The starting design was an antibody Fv, with heavy (HC) and light (LC) variable domains, modelled against a DUF4143 domain-containing protein from Bifidobacterium.

Target: MGGTNRIAYYRDEKGLEVDVILELVDGRWAAVGIKLSDLKVMEKNVDKLHAFKEKVCGNPLSQVREPEFMAFIVGRGDIAYRRDDGILVLPIATLGA

Starting design: VH: EVQLQQSGAELVKPGASVKLSCTASGFTVTYYAMHWVKQRPEQGLEWIGRIIFSNGDTKYDPKFQGKATITADTSSNTAYLQLSSLTSEDTAVYYCARLTGGEYWGQGTTLTVSS VL: DIVLTQSQKFMSTSVGDRVSVTCKASQNISMLLAWYQQKPGQSPKALIYSADTRQSGVPDRFTGSGSGTDFTLTISNVQSEDLAEYFCQQSLNFPTTFGGGTKLEIK

In silico complex, binder last:
Amino acid sequence: MGGTNRIAYYRDEKGLEVDVILELVDGRWAAVGIKLSDLKVMEKNVDKLHAFKEKVCGNPLSQVREPEFMAFIVGRGDIAYRRDDGILVLPIATLGA
Amino acid sequence: EVQLQQSGAELVKPGASVKLSCTASGFTVTYYAMHWVKQRPEQGLEWIGRIIFSNGDTKYDPKFQGKATITADTSSNTAYLQLSSLTSEDTAVYYCARLTGGEYWGQGTTLTVSS
Amino acid sequence: DIVLTQSQKFMSTSVGDRVSVTCKASQNISMLLAWYQQKPGQSPKALIYSADTRQSGVPDRFTGSGSGTDFTLTISNVQSEDLAEYFCQQSLNFPTTFGGGTKLEIK
Repeated sequence: MGGTNRIAYYRDEKGLEVDVILELVDGRWAAVGIKLSDLKVMEKNVDKLHAFKEKVCGNPLSQVREPEFMAFIVGRGDIAYRRDDGILVLPIATLGA
Repeated sequence: EVQLQQSGAELVKPGASVKLSCTASGFTVTYYAMHWVKQRPEQGLEWIGRIIFSNGDTKYDPKFQGKATITADTSSNTAYLQLSSLTSEDTAVYYCARLTGGEYWGQGTTLTVSS
Repeated sequence: DIVLTQSQKFMSTSVGDRVSVTCKASQNISMLLAWYQQKPGQSPKALIYSADTRQSGVPDRFTGSGSGTDFTLTISNVQSEDLAEYFCQQSLNFPTTFGGGTKLEIK
């Protein structure tokens, strides 16, 4: 097991929100939304995840690299897949052992 | 509201090239991909490929590689489909579409290839 | 490529009836299936995505069901404006593929 504690919640003063920030090694990271109940909820939140990436990575003063991936964890389905915008969709049934 | 406005009908001769356009409004284009789909009555709907606006990444159905080139101009919210070495098999209606976060289609562009 | 088969190419029905359009995938696609309606001279319109979720503005007489390989679009209380071709589409793998379509005629 190694590395730093890697789970965080993000919310800024303008109401932009990401459910989980996964911190990886050497400044690498990922942003994850958790939308277990309804695929409509996931679809409504796609723009928020993209906007979060643009806010964090577009700030010339921050020097934050782009995330290694962005993903949603969802309650439905039995196959993990990648959306056409690059976001991963990870059914909870596909996670774990 | 999301709108995809496509360029007008084209009548072209075999062997030529054509470039079709699709202009998006009502959403942040850099968050999405734009897809192109060909429709002929006996062949149905055929996916050509897609481009991701934010980085220009493309994927194509192998049968359209060499025939189709998809590009985008993010500053004008416009995606393009270029078809080269046109033949009668390219006569079709061509659609642009956003297929995630809601599904939206342009009105279609009729291309006729006639000698 | 994932092949989507719509076994009935033509169906005829009457206003007020219930009709079911089927789509079978050549492999497990989970719930990654959409249904489209296309009227003559028009672009496709999305009805259902994720197998069973209605697109905004679609009447609730349109319902989708199924997962894995077998999917159904059900139109209850058919209306005259439902005259169209209906086709399915999978979004699991590139190239994304479409069913051959089912034309619904209303007497």

Every structure and outcome here is a computational prediction, untested by experiment. Numbering is sequential along each chain, not by an antibody scheme.

HC Tyr31 lay against target Asp47, His50 and Ala51, while HC Ala33, His35 and Thr100 gathered around target Asp84. LC Ser30 and Leu32 covered target Ile79 and Tyr81, and LC Asp52 formed a salt bridge with target Arg76. Each variant was built on the best design so far, the parent sequence.

## Variant 1

HC p.Gly101Leu with LC p.Tyr49Pro and p.Leu92Asn was predicted to underperform the parent sequence. The backbone of HC Gly101, in CDR-H3, had hydrogen-bonded to target Glu43, while both LC residues only grazed the target. The variant could not be placed reliably, so its contacts were unknown. Losing a flexible glycine or adding a framework proline may have strained the backbone.

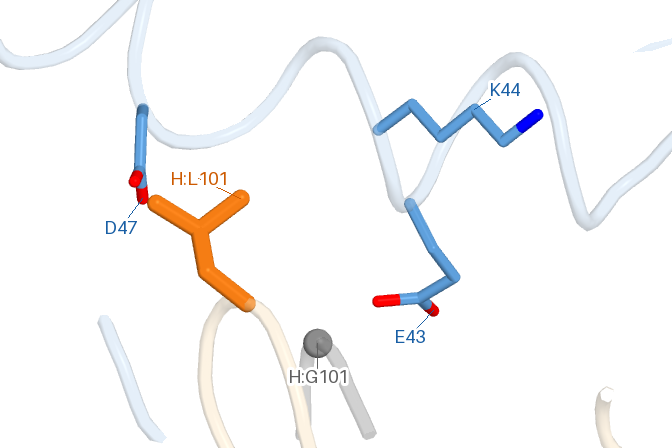
HC p.Gly101Leu overlaid on the parent pose, with the old residue gray, the new one orange, and target Glu43, Lys44 and Asp47 blue. Each close-up shows one of several predicted models, with close polar atoms joined by dashes; the text counts only contacts that most of the models share.

## Variant 2

HC p.Thr100Lys with LC p.Asp52Tyr and p.Thr53Glu was modelled as unfavorable. HC Thr100 had hydrogen-bonded to target Asp84 and rested against Arg83, and LC Thr53 had touched target Lys40. No dependable pose emerged. Lysine may have been too long for the site, and tyrosine could not preserve the CDR-L2 salt bridge.

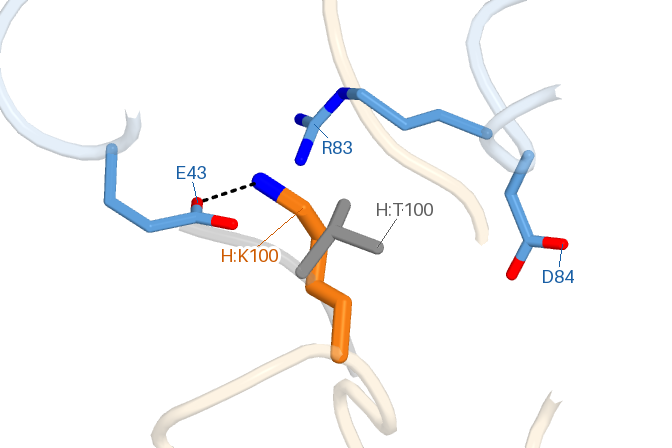
HC p.Thr100Lys with target Glu43, Arg83 and Asp84.

## Variant 3

With HC p.Tyr31Asp and p.Tyr32Val plus LC p.Tyr49His, the predicted interface was worse. The two CDR-H1 tyrosines had hydrogen-bonded to target Glu54 and Asp47, respectively. The new placement was uncertain, but losing both rings and bringing a carboxylate toward an acidic helix were plausible costs.

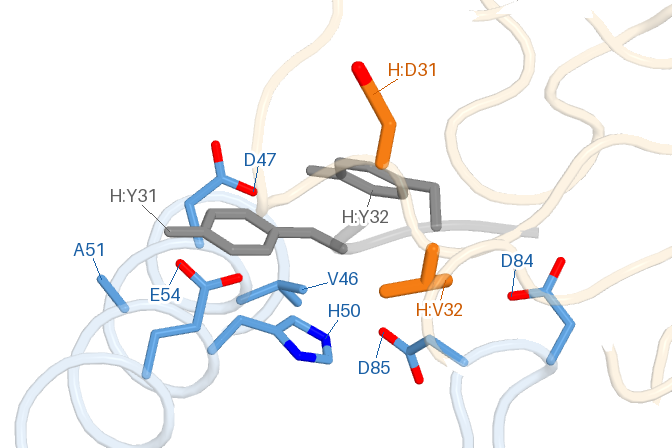
HC p.Tyr31Asp and p.Tyr32Val overlaid on the parent pose, with target Asp47, His50, Ala51 and Glu54.

## Variant 4

Once HC p.Tyr31Val was in the sequence alone, predicted affinity was lower. Tyrosine had lain along the target helix, bonding to His50 through a backbone contact and also to Glu54. Valine gave no trustworthy pose, suggesting that a short hydrophobic side chain could not replace the ring's reach and hydroxyl.

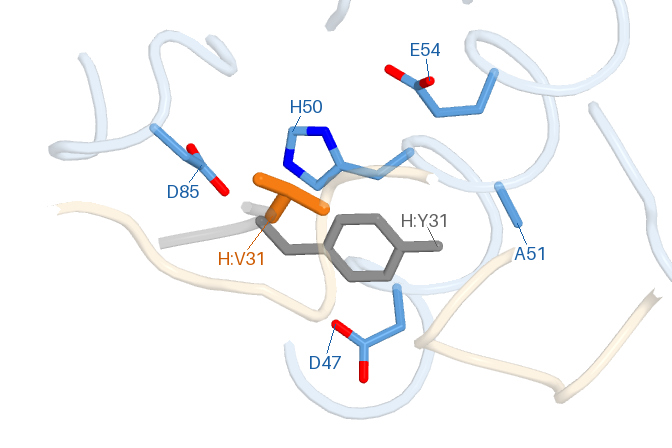
HC p.Tyr31Val with target Asp47, His50, Ala51, Glu54 and Asp85.

## Variant 5

HC p.Ala33Gly and p.Arg50Ser with LC p.Leu32Glu fell behind the parent sequence in the prediction. HC Ala33 had sat against target Asp84, with Arg50 at the fringe, and LC Leu32 against target Tyr81. The binding geometry was unresolved. Putting a charge against that aromatic ring, or removing a positive one near the aspartate, could have hurt.

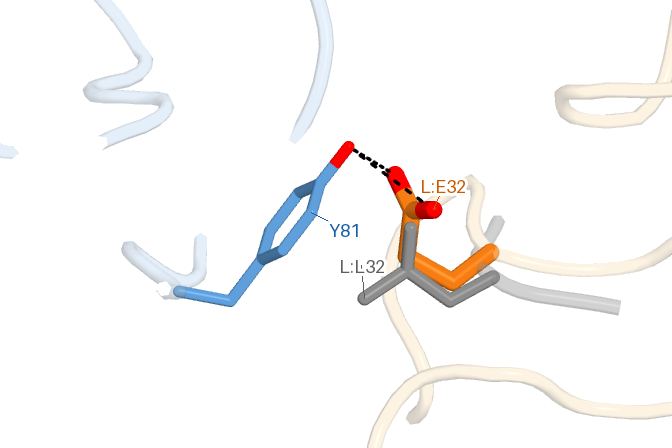
LC p.Leu32Glu with target Tyr81.

## Variant 6

HC p.Tyr31Asn and p.Gly101Leu with LC p.Tyr49Trp was computed to be unfavorable. The set removed the ring on the target helix and the glycine bonded to target Glu43, and yielded no convincing pose. Both HC positions had featured in earlier losses, but their separate effects here were unknown.

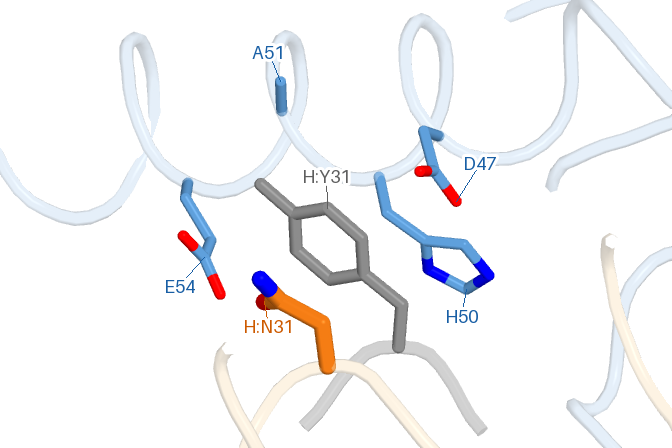
HC p.Tyr31Asn overlaid on the parent pose, with target Asp47, His50, Ala51 and Glu54.

## Variant 7

The modelled interface for HC p.Tyr32Trp was worse than that of the parent sequence. Tyrosine had both touched and hydrogen-bonded to target Asp47, whereas tryptophan left the pose uncertain. Aromatic character was apparently insufficient, perhaps because the indole is bulkier and lacks the hydroxyl.

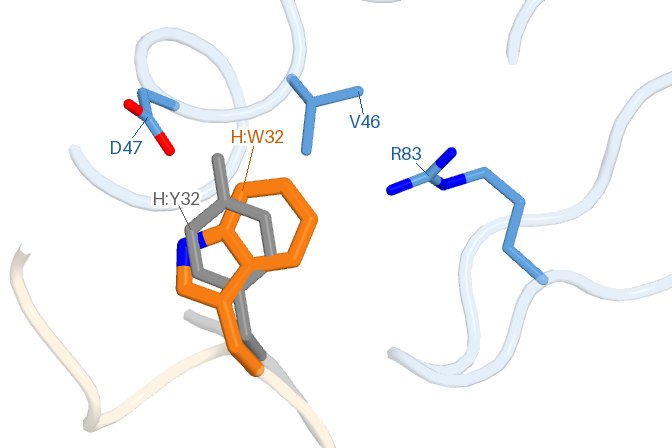
HC p.Tyr32Trp with target Val46, Asp47 and Arg83.

## Variant 8

With HC p.Thr100Asp and LC p.Thr53Arg and p.Phe94Leu in place, expected affinity dropped. Threonine's hydroxyl could donate a hydrogen bond to target Asp84, which aspartate would probably repel. Without a reliable pose, the LC changes near target Lys40 and Asp84 remained suspects too.

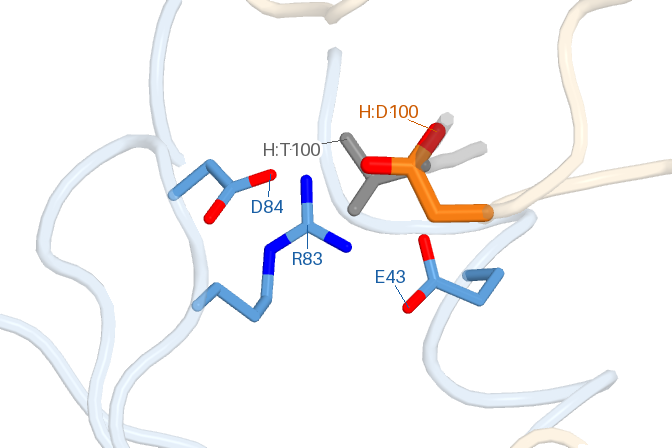
HC p.Thr100Asp with target Glu43, Arg83 and Asp84.

## Variant 9

HC p.Tyr32His and p.Ala33Ser with LC p.Ser30Gly was predicted to trail the parent sequence. LC Ser30 had hydrogen-bonded to target Asp78 and leaned on Ile79. New contacts could not be assigned, but glycine offered no side chain, and histidine may have fallen short of target Asp47.

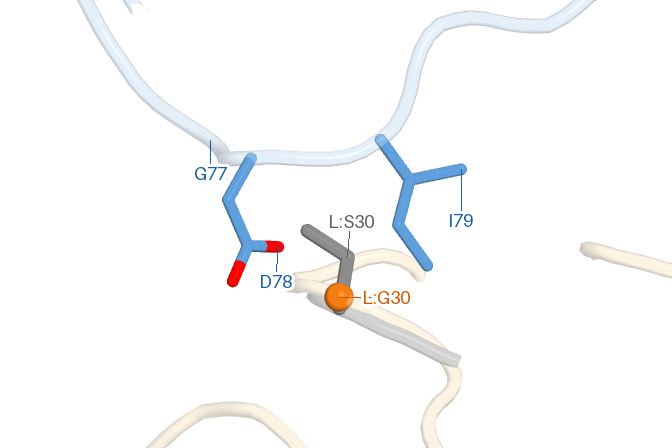
LC p.Ser30Gly with target Gly77, Asp78 and Ile79.

## Variant 10

HC p.Leu99Glu was unfavorable in the model. This CDR-H3 leucine had only brushed target Asp84, and glutamate produced no well-defined pose. Charge repulsion was one reasonable explanation, and disturbed packing within the antibody was another.

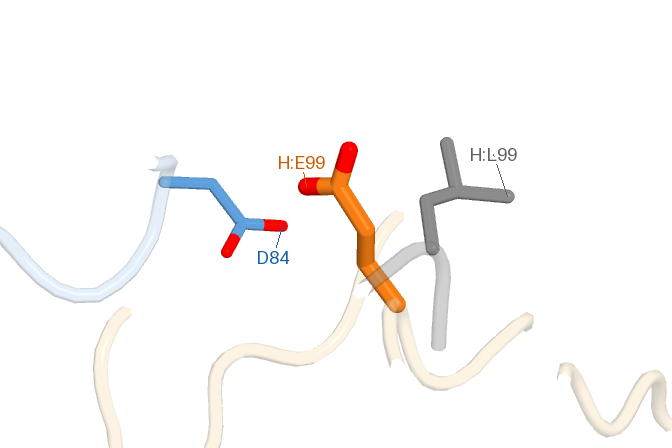
HC p.Leu99Glu overlaid on the parent pose, with target Asp84.

## Variant 11

For HC p.Thr100Asp with LC p.Ser50Glu and p.Phe94Asn, the computed interface was worse. LC Ser50 had lightly touched target Leu39 and Arg76, and LC Phe94 had skimmed target Asp84. The pose was again unclear, though the result fitted the idea that acids were poor neighbors for that aspartate.

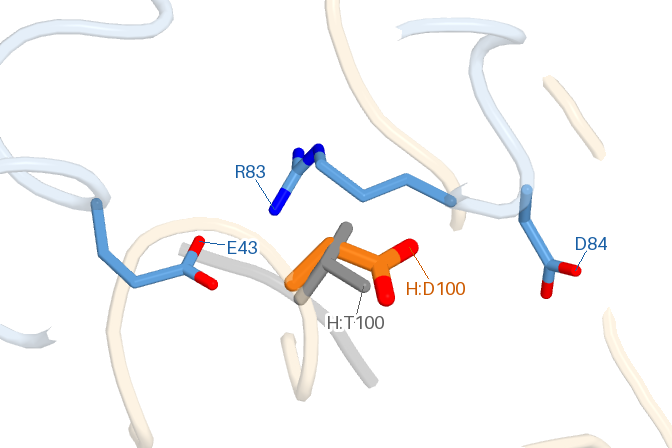
HC p.Thr100Asp with target Glu43, Arg83 and Asp84.

## Variant 12

Once HC p.Thr28Asn and p.Thr100Ser and LC p.Thr96Tyr were introduced, predicted affinity was higher. HC Ser100 kept the hydrogen bond to target Asp84 but shed threonine's packing against Arg83 and Asp84. From positions previously without steady contact, HC Asn28 just reached target Glu54, and LC Tyr96 target Asp84.

HC Arg50 also gained a hydrogen bond to the target Asp84 backbone, and HC Ile52 settled against target Asp85. The smaller serine may have let this target loop seat differently, although no mutation was isolated. All three were carried forward.

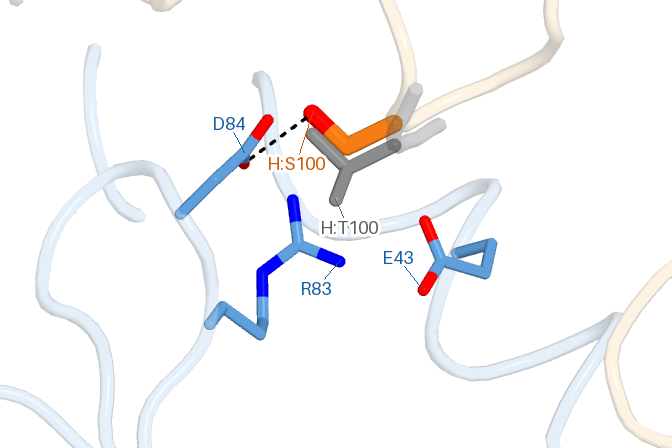
HC p.Thr100Ser with target Glu43, Arg83 and Asp84.

## Variant 13

LC p.Met31Ile was predicted to underperform the new parent sequence. This CDR-L1 methionine had contacted target Leu39 and Arg76, whereas isoleucine met Arg76 and Gly77. LC Ser30 gained a hydrogen bond to the target Asp78 backbone, which perhaps did not compensate for the lost hydrophobic contact. The mutation was dropped.

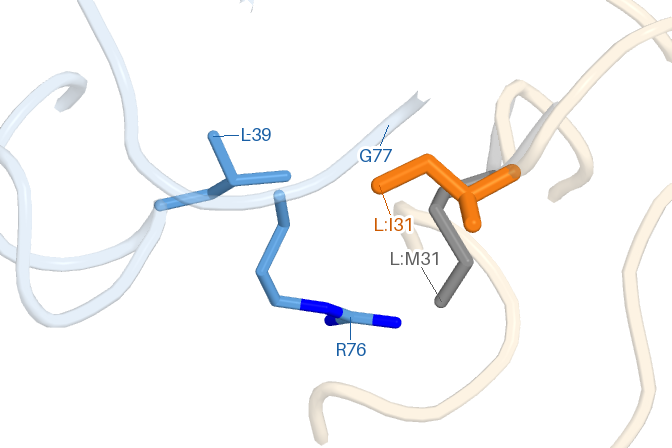
LC p.Met31Ile with target Leu39, Arg76 and Gly77.

## Variant 14

LC p.Met31Ile, p.Ser91His and p.Leu92Ile together were modelled as favorable. This time LC Ile31 lay against target Leu39. In CDR-L3, Ile92 covered target Ile79 and Tyr81, where leucine had covered only Ile79, and His91, like serine, made no lasting contact. LC Tyr96 closed onto target Asp84, while HC Gly101 lost its bond to target Glu43.

Since LC Ile31 alone had lost, the gain presumably depended on one or both companions, perhaps through better hydrophobic fit. All three joined the parent sequence.

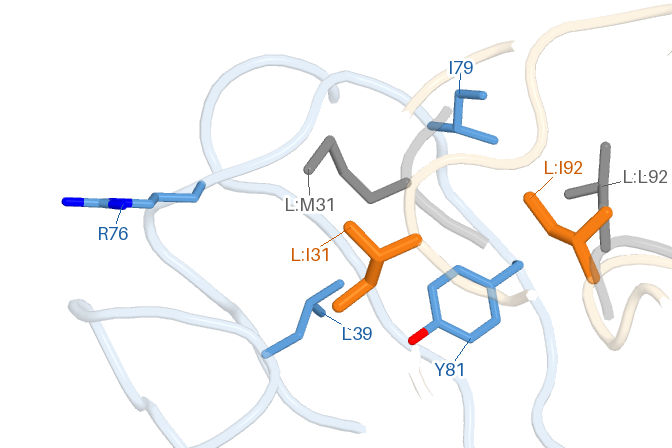
LC p.Leu92Ile and p.Met31Ile with target Leu39, Arg76, Ile79 and Tyr81.

## Variant 15

With HC p.Ser100Thr plus LC p.Gln55His and p.Ile92Leu, the predicted interface was far worse. HC Thr100 touched and hydrogen-bonded to both target Arg83 and Asp84, where serine had bonded only to Asp84. LC Leu92 lost target Tyr81, and LC position 55 made no steady contact either way. LC Ser30 replaced LC Asn28 as the partner of target Asp78, and HC Gly101 regained target Glu43.

The contacts did not explain so large a loss, a reminder that extra hydrogen bonds need not mean a better design. The parent sequence was retained.

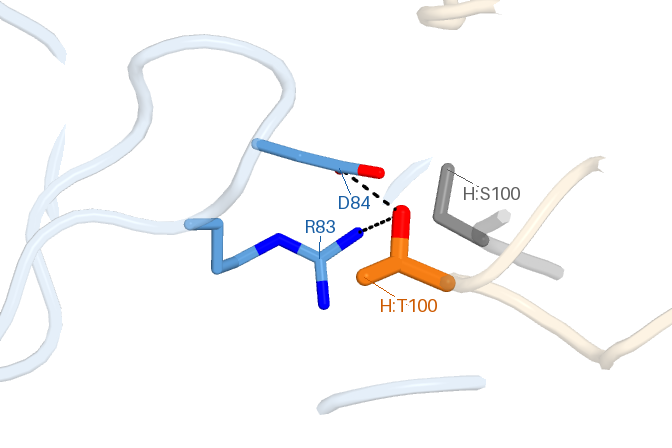
HC p.Ser100Thr with target Arg83 and Asp84.

## Variant 16

With HC p.Glu103His in the sequence, expected affinity rose. Neither residue at this CDR-H3 position touched the target consistently, and LC Tyr96 lost its packing against target Asp84, so the contacts offered no explanation. Removing a negative charge may have helped against an acid-rich site. The mutation was kept.

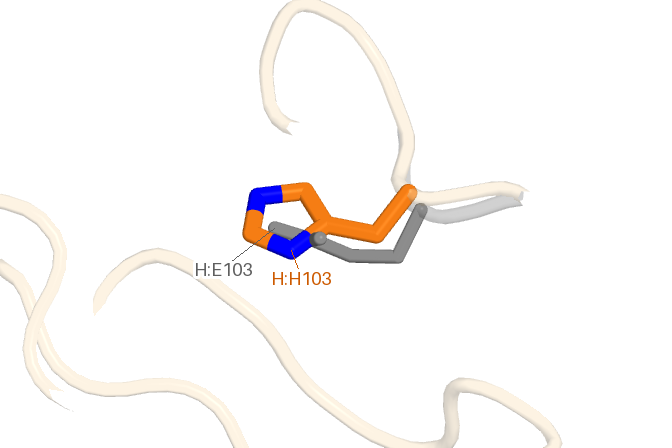
HC p.Glu103His, with no target residue close enough to draw.

## The final design

Variant 16 was the best overall, predicted to be far better than the start, with moderate confidence in its interface. It carried HC p.Thr28Asn, p.Thr100Ser and p.Glu103His, and LC p.Met31Ile, p.Ser91His, p.Leu92Ile and p.Thr96Tyr.

Final sequence: VH: EVQLQQSGAELVKPGASVKLSCTASGFNVTYYAMHWVKQRPEQGLEWIGRIIFSNGDTKYDPKFQGKATITADTSSNTAYLQLSSLTSEDTAVYYCARLSGGHYWGQGTTLTVSS VL: DIVLTQSQKFMSTSVGDRVSVTCKASQNISILLAWYQQKPGQSPKALIYSADTRQSGVPDRFTGSGSGTDFTLTISNVQSEDLAEYFCQQHINFPYTFGGGTKLEIK

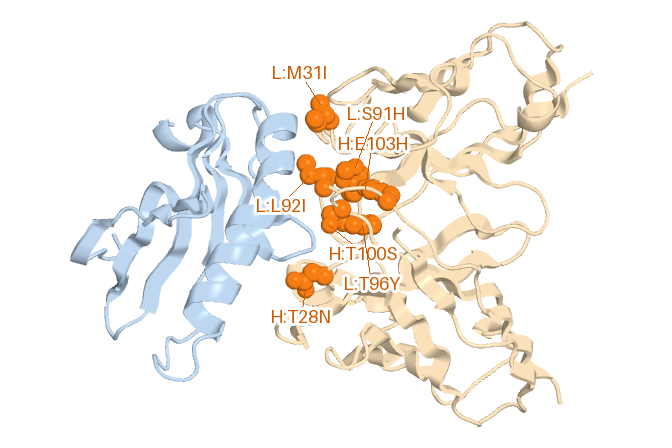
The final complex, with the target pale blue, the binder pale orange, and side chains that differ from the start as orange spheres.

The predictions favored surrounding target Asp84 with hydrogen-bond donors, namely HC His35, Arg50 and a small Ser100. HC Ala33 and LC Phe94 supplied packing there, and HC Ile52 did so at target Asp85. Along the target helix from Asp47 to Glu54, they favored tyrosine's ring and hydroxyl at HC position 31.

On the LC side, they favored aliphatic side chains: Leu32 and Ile92 on the target Ile79/Tyr81 patch, and Ile31 on target Leu39, though only alongside the CDR-L3 changes. LC Asn28 added a hydrogen bond to target Asp78, and LC Asp52 ended in a salt bridge with target Lys40.

The predictions argued against acids at HC positions 99, 100 and 103, shrinking HC Tyr31, and replacing HC Tyr32 with tryptophan. The preferences at HC position 100 and LC position 92 were less certain, since neither was ever changed alone.